# Antibody Fv variants against a Veillonellaceae eL8/eL30/eS12/Gadd45 domain protein

The target is the ribosomal protein eL8/eL30/eS12/Gadd45 domain-containing protein from Veillonellaceae.

Target sequence: MTLEELKDSDFVVGMKETERAIEKREASAVFIASDCDERISAPLLSACQASDIPAIQEFTKKEIGRACGIKVKAAAAAVLKKR

Starting heavy chain (HC) and light chain (LC), each numbered sequentially: VH: EVQLVQSGAEVKKPGASVKVSCKASGYTFTHYSIHWVRQAPGQGLEWIGGIIIKHGQTIYRRKFQGRVTMTADTSTSTVYMELSSLRSEDTAVYYCARLTADDGDYWGQGTLVTVSS VL: DVQVTQSPSSLSASVGDRVTITCRSSQSIDSDGGDYDLSWYLHKPGKAPQLLIYEASNRASGVPDRFSGSGSGTDFTLTISSLQPEDFATYYCMQDDAYPLTFGQGTKVEIK

Folding the sequences together gives this model.
Amino acid sequence: MTLEELKDSDFVVGMKETERAIEKREASAVFIASDCDERISAPLLSACQASDIPAIQEFTKKEIGRACGIKVKAAAAAVLKKR
Amino acid sequence: EVQLVQSGAEVKKPGASVKVSCKASGYTFTHYSIHWVRQAPGQGLEWIGGIIIKHGQTIYRRKFQGRVTMTADTSTSTVYMELSSLRSEDTAVYYCARLTADDGDYWGQGTLVTVSS
Amino acid sequence: DVQVTQSPSSLSASVGDRVTITCRSSQSIDSDGGDYDLSWYLHKPGKAPQLLIYEASNRASGVPDRFSGSGSGTDFTLTISSLQPEDFATYYCMQDDAYPLTFGQGTKVEIK
Repeated sequence: MTLEELKDSDFVVGMKETERAIEKREASAVFIASDCDERISAPLLSACQASDIPAIQEFTKKEIGRACGIKVKAAAAAVLKKR
Repeated sequence: EVQLVQSGAEVKKPGASVKVSCKASGYTFTHYSIHWVRQAPGQGLEWIGGIIIKHGQTIYRRKFQGRVTMTADTSTSTVYMELSSLRSEDTAVYYCARLTADDGDYWGQGTLVTVSS
Repeated sequence: DVQVTQSPSSLSASVGDRVTITCRSSQSIDSDGGDYDLSWYLHKPGKAPQLLIYEASNRASGVPDRFSGSGSGTDFTLTISSLQPEDFATYYCMQDDAYPLTFGQGTKVEIK
């Protein structure tokens, strides 16, 4: 999944929001920043694996933030399932 | 051309609420967040919060949490900021802004909110 | 929260002077390939803030080349190489590395 697909999707952005989307089974895919501290990214990756959610780890915090239209870097984003 | 046009000045009493609008044009409204920044008389710039338009996801500065609500209407490309339980220290010029790093910032003209008894 | 503190709070200078304003953050601002998420703004009464510098050292579109930014980690500098009459204003740094976005307290530049 590309940054353009993230930008055009229904998404939430941020660690807390992404974790909630995984917990509520609302996420169809998760972006995890490639330059994020492993202490932050590893628990999120484990949560994705436990819930059988694809994790995309090839993009930086800056790239994820820009794709989501925010000023700050973002460590994670979740693409939401269609209703 | 990107433009942000804000609603007019407001005069309010302590304890009331104010709702300031910010109408966006010249770009894809849902692709960028909108931020609110204020400046009280004789004070510096203060960030209040921001809204990610696509889902209405908001982030507020802690001192405003519980008093501020930001919403967006994608059908009119308009963002609203509502501040409740107004105090005299909330007297300020309120700006909406689209903050980007690579093609510059776009700021509204500002809205003066005066809180006086 | 990341706090940013400017120095000086105000200064007086003449047209043609070199002006330097510093900004110090309470936490190191992370590098992203040499890019630090710290911005500089110019603000005049009755006008919206104007972005001068983003990512510590990049001039925003339309900003004259007499404005330059530098720094890394916790220490950042805005330099005006030759002050012009239109440059007296209040200048703010802002960190946009993390929420909440935070501004410095401002530096008022007055023409002597």

All structures and effects on binding described here come from computational prediction, not laboratory measurement.

## 1. HC p.Ala101Tyr

Compared with the starting design, HC p.Ala101Tyr is predicted to bind about equally well. In CDR-H3, alanine only grazes target Lys71, while tyrosine rests against target Arg66. The new contact brings no clear benefit, so the starting design remains the current lead.

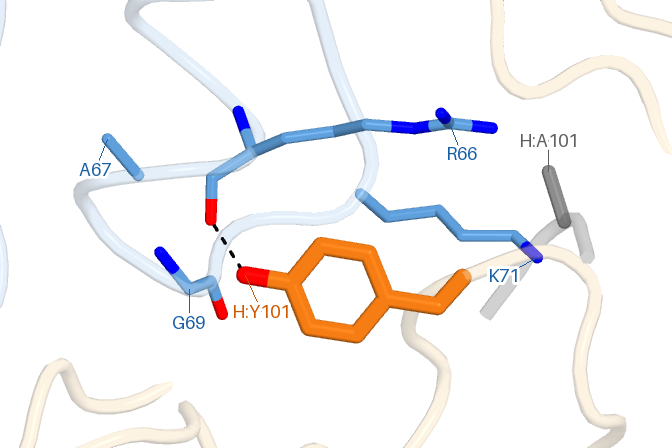
HC p.Ala101Tyr near target Arg66, Ala67, Gly69 and Lys71, with the old side chain gray, the new one orange and target residues blue. These views use one predicted model apiece and draw its polar contacts as dashes; the discussion ignores those that don't recur across predictions.

## 2. LC p.Met94Tyr

LC p.Met94Tyr seems to diminish predicted affinity sharply. This CDR-L3 methionine just brushes target Lys71, yet the variant has no reliable binding pose. So slight a contact does not explain the loss, though a rigid ring may crowd the base of the loop.

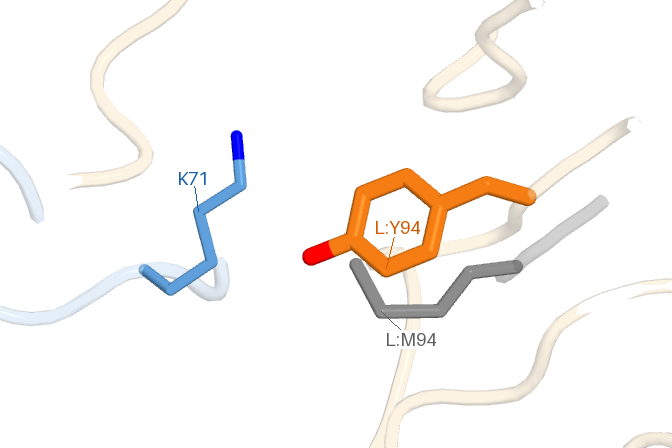
LC p.Met94Tyr beside target Lys71.

## 3. LC p.Ser31Ala and LC p.Asp32Ile

Together, LC p.Ser31Ala and LC p.Asp32Ile within CDR-L1 are predicted to disfavor binding. Neither residue at LC 31 contacts the target consistently. LC Asp32 lies against target Lys62 and Lys73, close to the like-charged target Asp35, whereas isoleucine merely skims Asp35. Losing the lysine contacts may outweigh any relief from repulsion, although neither mutation is tested alone.

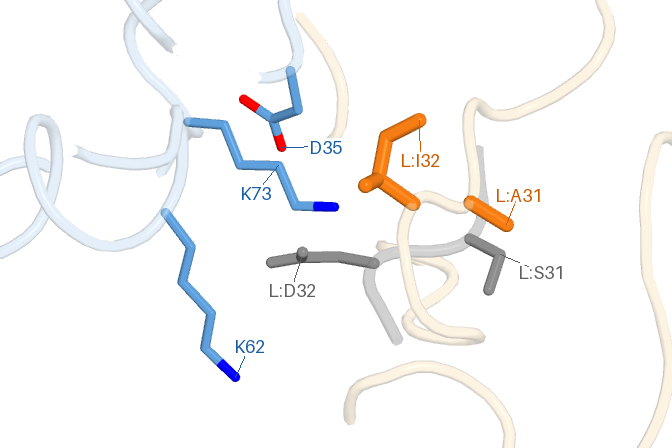
LC p.Ser31Ala and LC p.Asp32Ile with target Asp35, Lys62 and Lys73.

## 4. LC p.Leu101Val

Grafting LC p.Leu101Val onto the current lead greatly loosens its modelled grip on the target. The CDR-L3 leucine scarcely reaches target Val72, but with valine the complex cannot be placed confidently. Direct contacts do not account for this; the shorter, beta-branched side chain might support the neighboring loops less well.

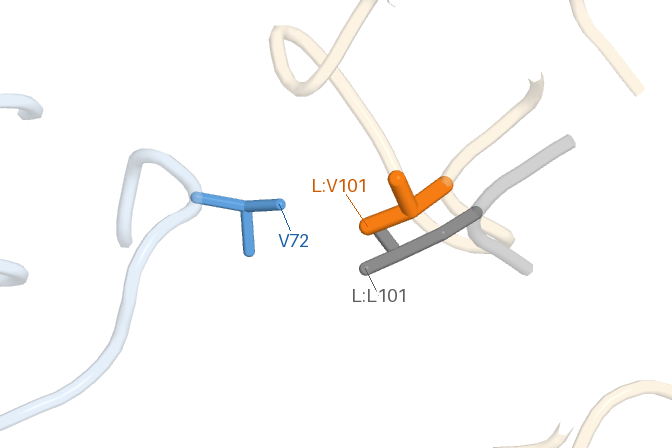
LC p.Leu101Val beside target Val72.

## 5. LC p.Ser31Glu and LC p.Tyr99Val

Here the binder carries LC p.Ser31Glu and LC p.Tyr99Val, and is predicted to underperform the current lead. LC Ser31 has no stable target partner, while LC Tyr99 in CDR-L3 leans on target Val72. The variant's pose is uncertain. Lost aromatic packing is a plausible cause, but the added charge could also contribute.

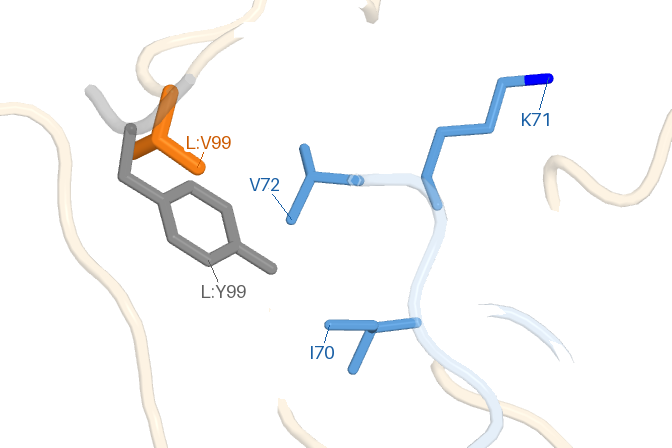
LC p.Tyr99Val with target Ile70, Lys71 and Val72.

## 6. HC p.Lys54Gly

If HC p.Lys54Gly is introduced, predicted binding improves. The CDR-H2 lysine hydrogen-bonds to the backbone of target Asp8 and Ser9 and lies against Ser9 and Phe11. Glycine has only a glancing contact with target Asp10. Fewer contacts do not explain a gain, but glycine's flexibility may let the loop settle more comfortably. This variant becomes the current lead.

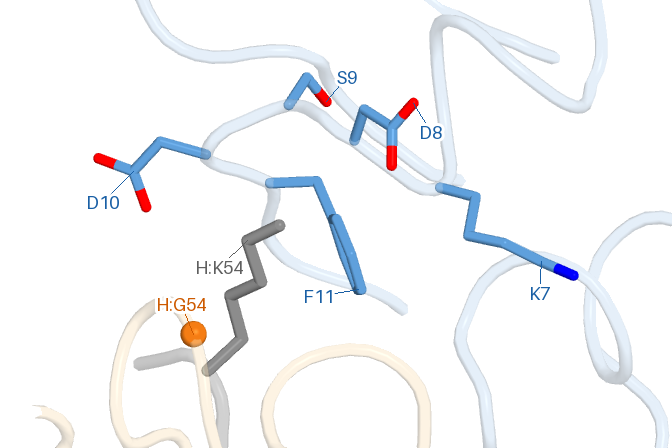
HC p.Lys54Gly with target Lys7 through Phe11.

## 7. HC p.Asp102Arg

Against the current lead, HC p.Asp102Arg gives worse computed binding. The CDR-H3 aspartate forms a salt bridge with target Arg66, whereas arginine puts positive charge beside target Lys62 and Arg66. HC Asp103 picks up a bridge to Arg66, but LC Glu55 loses its own. Repulsion from this basic helix is the likely cause.

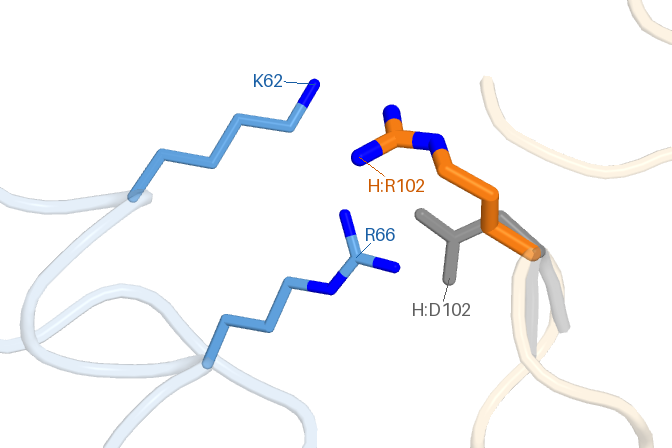
HC p.Asp102Arg with target Lys62 and Arg66.

## 8. HC p.Gln57Met

HC p.Gln57Met appears to weaken modelled affinity severely. In CDR-H2, glutamine hydrogen-bonds to the backbone of target Val13 and sits against target Glu17. Methionine yields no dependable pose. It is similar in size but lacks the amide, suggesting that the bond to the target strand is an important anchor.

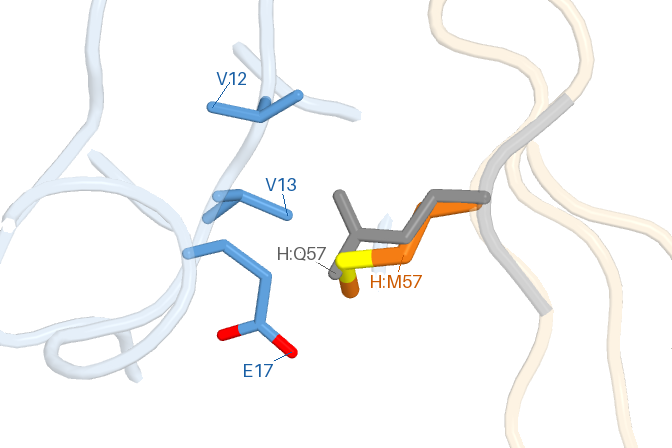
HC p.Gln57Met, laid onto the earlier design's pose, with target Val12, Val13 and Glu17.

## 9. HC p.His55Asp and LC p.Asp97Tyr

HC p.His55Asp in CDR-H2 and LC p.Asp97Tyr in CDR-L3 together strongly disfavor predicted binding. In the current lead, the histidine hydrogen-bonds to target Asp10 and nestles against target Val12 and Leu80. Aspartate instead contacts target Phe11 and Val12 and bonds to the Val13 backbone. Either residue at LC 97 only brushes target Val72.

Elsewhere, HC Ile52 loses its packing with target Phe11, as does LC Asp32 with target Lys73. An acid may be unwelcome near Asp10 and these nonpolar strands, but the two mutations' effects cannot be separated.

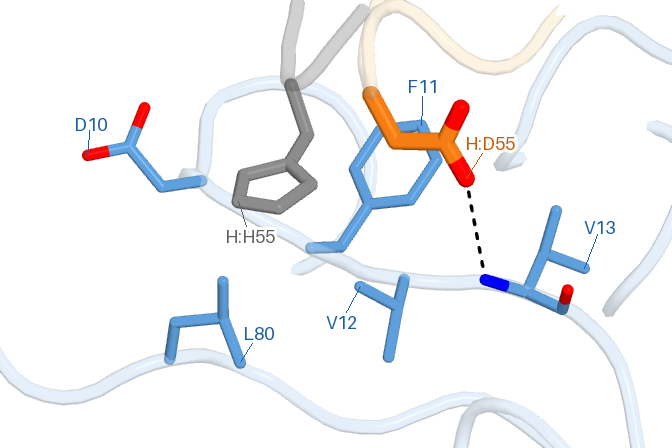
HC p.His55Asp with target Asp10 through Val13 and Leu80.

## 10. HC p.Ser33Leu and HC p.Ala101Glu

Adding HC p.Ser33Leu and HC p.Ala101Glu to the current lead is expected to loosen its grip drastically. HC Ser33 in CDR-H1 bonds to the target Gly69 backbone through both its own backbone and its hydroxyl, while HC Ala101 grazes target Lys71. No convincing pose emerges for the variant. Leucine may be too bulky for so close an approach, though glutamate could share the blame.

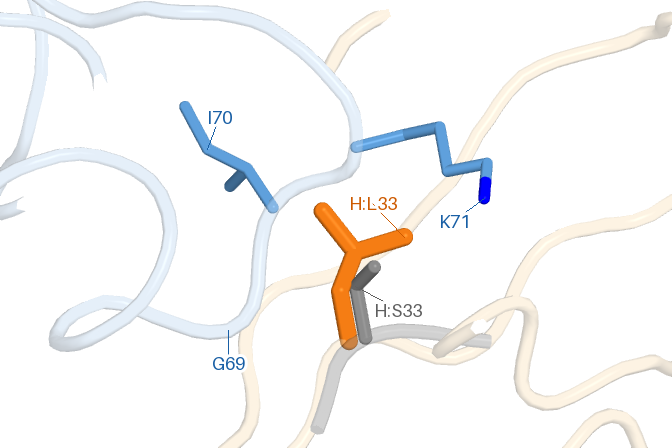
HC p.Ser33Leu with target Gly69, Ile70 and Lys71.

## 11. HC p.Ser33Pro and LC p.Ser31Arg

This binder carries HC p.Ser33Pro and LC p.Ser31Arg, and falls far short of the current lead in predicted binding. Of the two serines, only HC Ser33 steadily engages the target, at Gly69, and the variant cannot be positioned reliably. Proline lacks a backbone NH and could disrupt that pairing, while arginine adds positive charge to a loop facing target lysines. Either might be responsible.

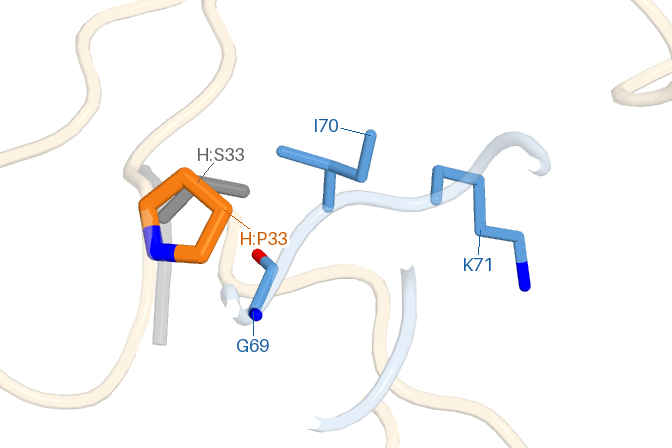
HC p.Ser33Pro with target Gly69, Ile70 and Lys71.

## 12. HC p.His31Phe

If HC p.His31Phe is introduced, the computed verdict is a large impairment. The CDR-H1 histidine rests on target Lys7 and hydrogen-bonds to target Asp8; with phenylalanine, the pose is unresolved. Phenylalanine keeps a ring but cannot make that bond, so polarity probably matters at this charged site.

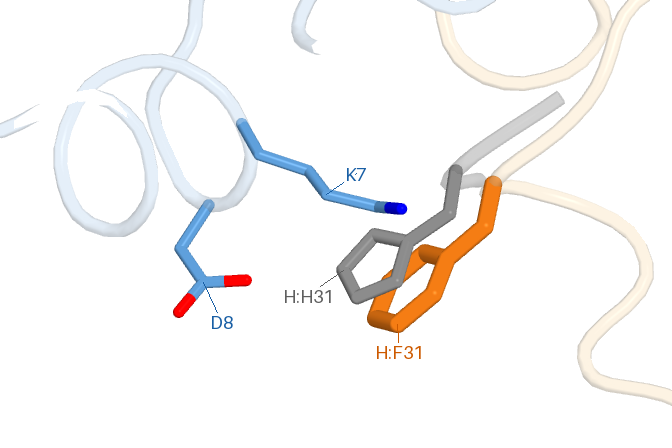
HC p.His31Phe with target Lys7 and Asp8.

## 13. HC p.Ala101Leu

Relative to the current lead, HC p.Ala101Leu is predicted to bind far better. Where alanine hardly reaches target Lys71, leucine fits among target Lys62, Gly65, Arg66, Lys71, Val72 and Lys73. HC Thr100 gains a backbone hydrogen bond to Lys71, while LC Glu55 loses its salt bridge to Arg66.

Lysine and arginine have long hydrocarbon stems, so a basic patch can offer nonpolar packing. Leucine apparently fills a space between helix and loop that the larger, flatter tyrosine does not fit as well. This variant becomes the current lead, retaining HC p.Lys54Gly.

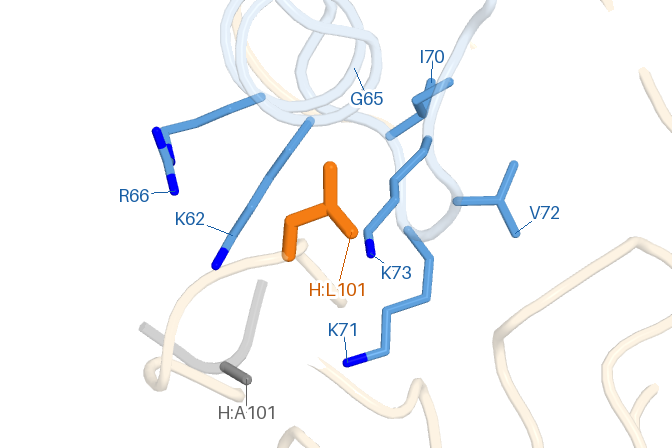
HC p.Ala101Leu, with the old binder laid onto the new pose, among target Lys62, Gly65, Arg66 and Ile70 through Lys73.

## 14. LC p.Asn58Lys

LC p.Asn58Lys seems to leave predicted affinity roughly intact. The CDR-L2 asparagine has no lasting target contact, and lysine comes near the like-charged target Lys62. Any repulsion appears minor, perhaps because the side chain can turn toward solvent. The mutation is not carried forward.

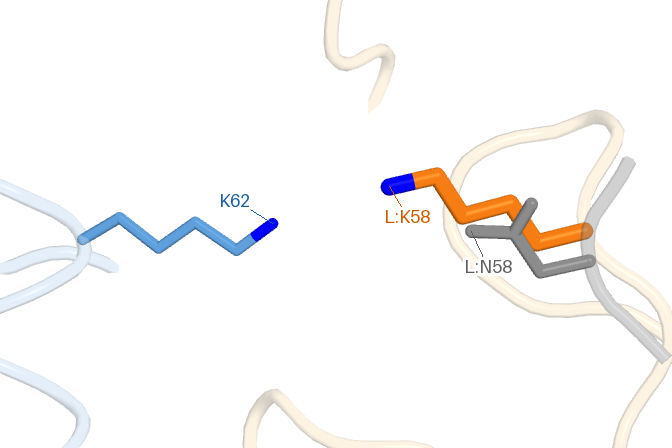
LC p.Asn58Lys beside target Lys62.

## 15. HC p.Ser33Ala and LC p.Asp96Ser

HC p.Ser33Ala in CDR-H1 and LC p.Asp96Ser in CDR-L3 jointly favor predicted binding. Alanine keeps the backbone pairing with target Gly69 but gives up the hydroxyl's bond. LC Ser96 still lies against target Lys71, without aspartate's salt bridge, and LC Met94 now packs against that lysine too. Closer packing may offset the lost polar contacts, but neither mutation can be credited alone. Both join the current lead.

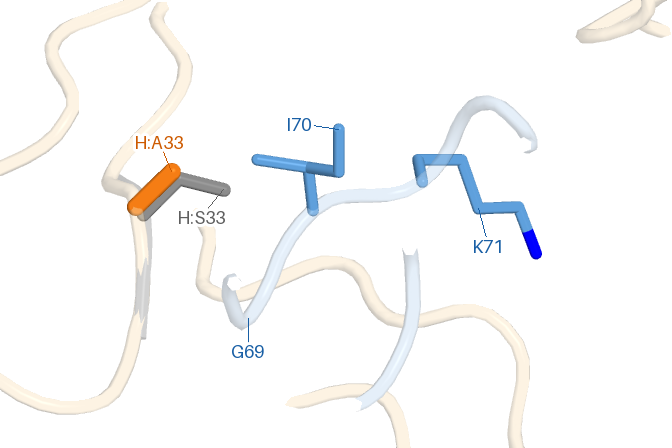
HC p.Ser33Ala with target Gly69, Ile70 and Lys71.

## Final design

The best design combines HC p.Ser33Ala, HC p.Lys54Gly, HC p.Ala101Leu and LC p.Asp96Ser. It is predicted to bind far better than the starting design, with a confidently modelled interface.

Final sequences: VH: EVQLVQSGAEVKKPGASVKVSCKASGYTFTHYAIHWVRQAPGQGLEWIGGIIIGHGQTIYRRKFQGRVTMTADTSTSTVYMELSSLRSEDTAVYYCARLTLDDGDYWGQGTLVTVSS VL: DVQVTQSPSSLSASVGDRVTITCRSSQSIDSDGGDYDLSWYLHKPGKAPQLLIYEASNRASGVPDRFSGSGSGTDFTLTISSLQPEDFATYYCMQSDAYPLTFGQGTKVEIK

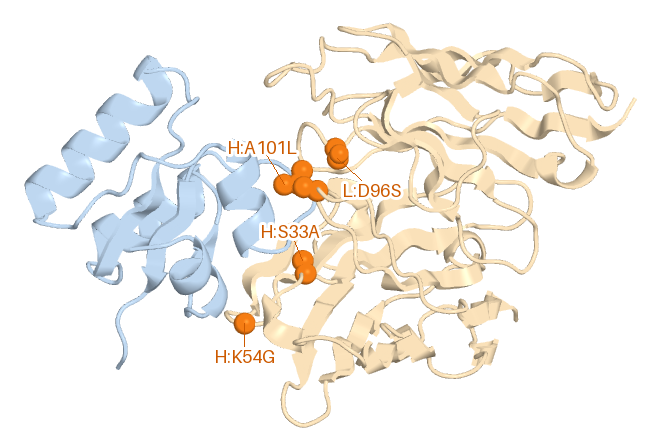
The whole final complex, with the target pale blue, the binder pale orange and side chains that differ from the start as orange spheres.

## What this target wants from a binder

The predictions favor aliphatic packing surrounded by acidic residues along target Lys62 to Lys73. HC Leu101 sits at the center, while HC Leu99 and LC Met94, Ser96 and Leu101 enclose target Lys71, and LC Tyr99 covers target Val72. Salt bridges join HC Asp102 to target Arg66, LC Asp35 and Glu55 to target Lys62, and LC Asp32 and Asp37 to target Lys73. A bridge to Lys71 appears dispensable.

They also favor a small residue at HC 33 that preserves backbone pairing with target Gly69, glycine at HC 54, and hydrogen-bonding side chains at HC 31, HC 57 and probably HC 55.

The computed results argue against positive charge at HC 102, nonpolar replacements for HC His31 or Gln57, and a ring at LC 94 or a shorter side chain at LC 101, however slight their starting contacts look. Paired mutations suggest, less certainly, avoiding bulk or proline at HC 33 and keeping LC Asp32 and Tyr99.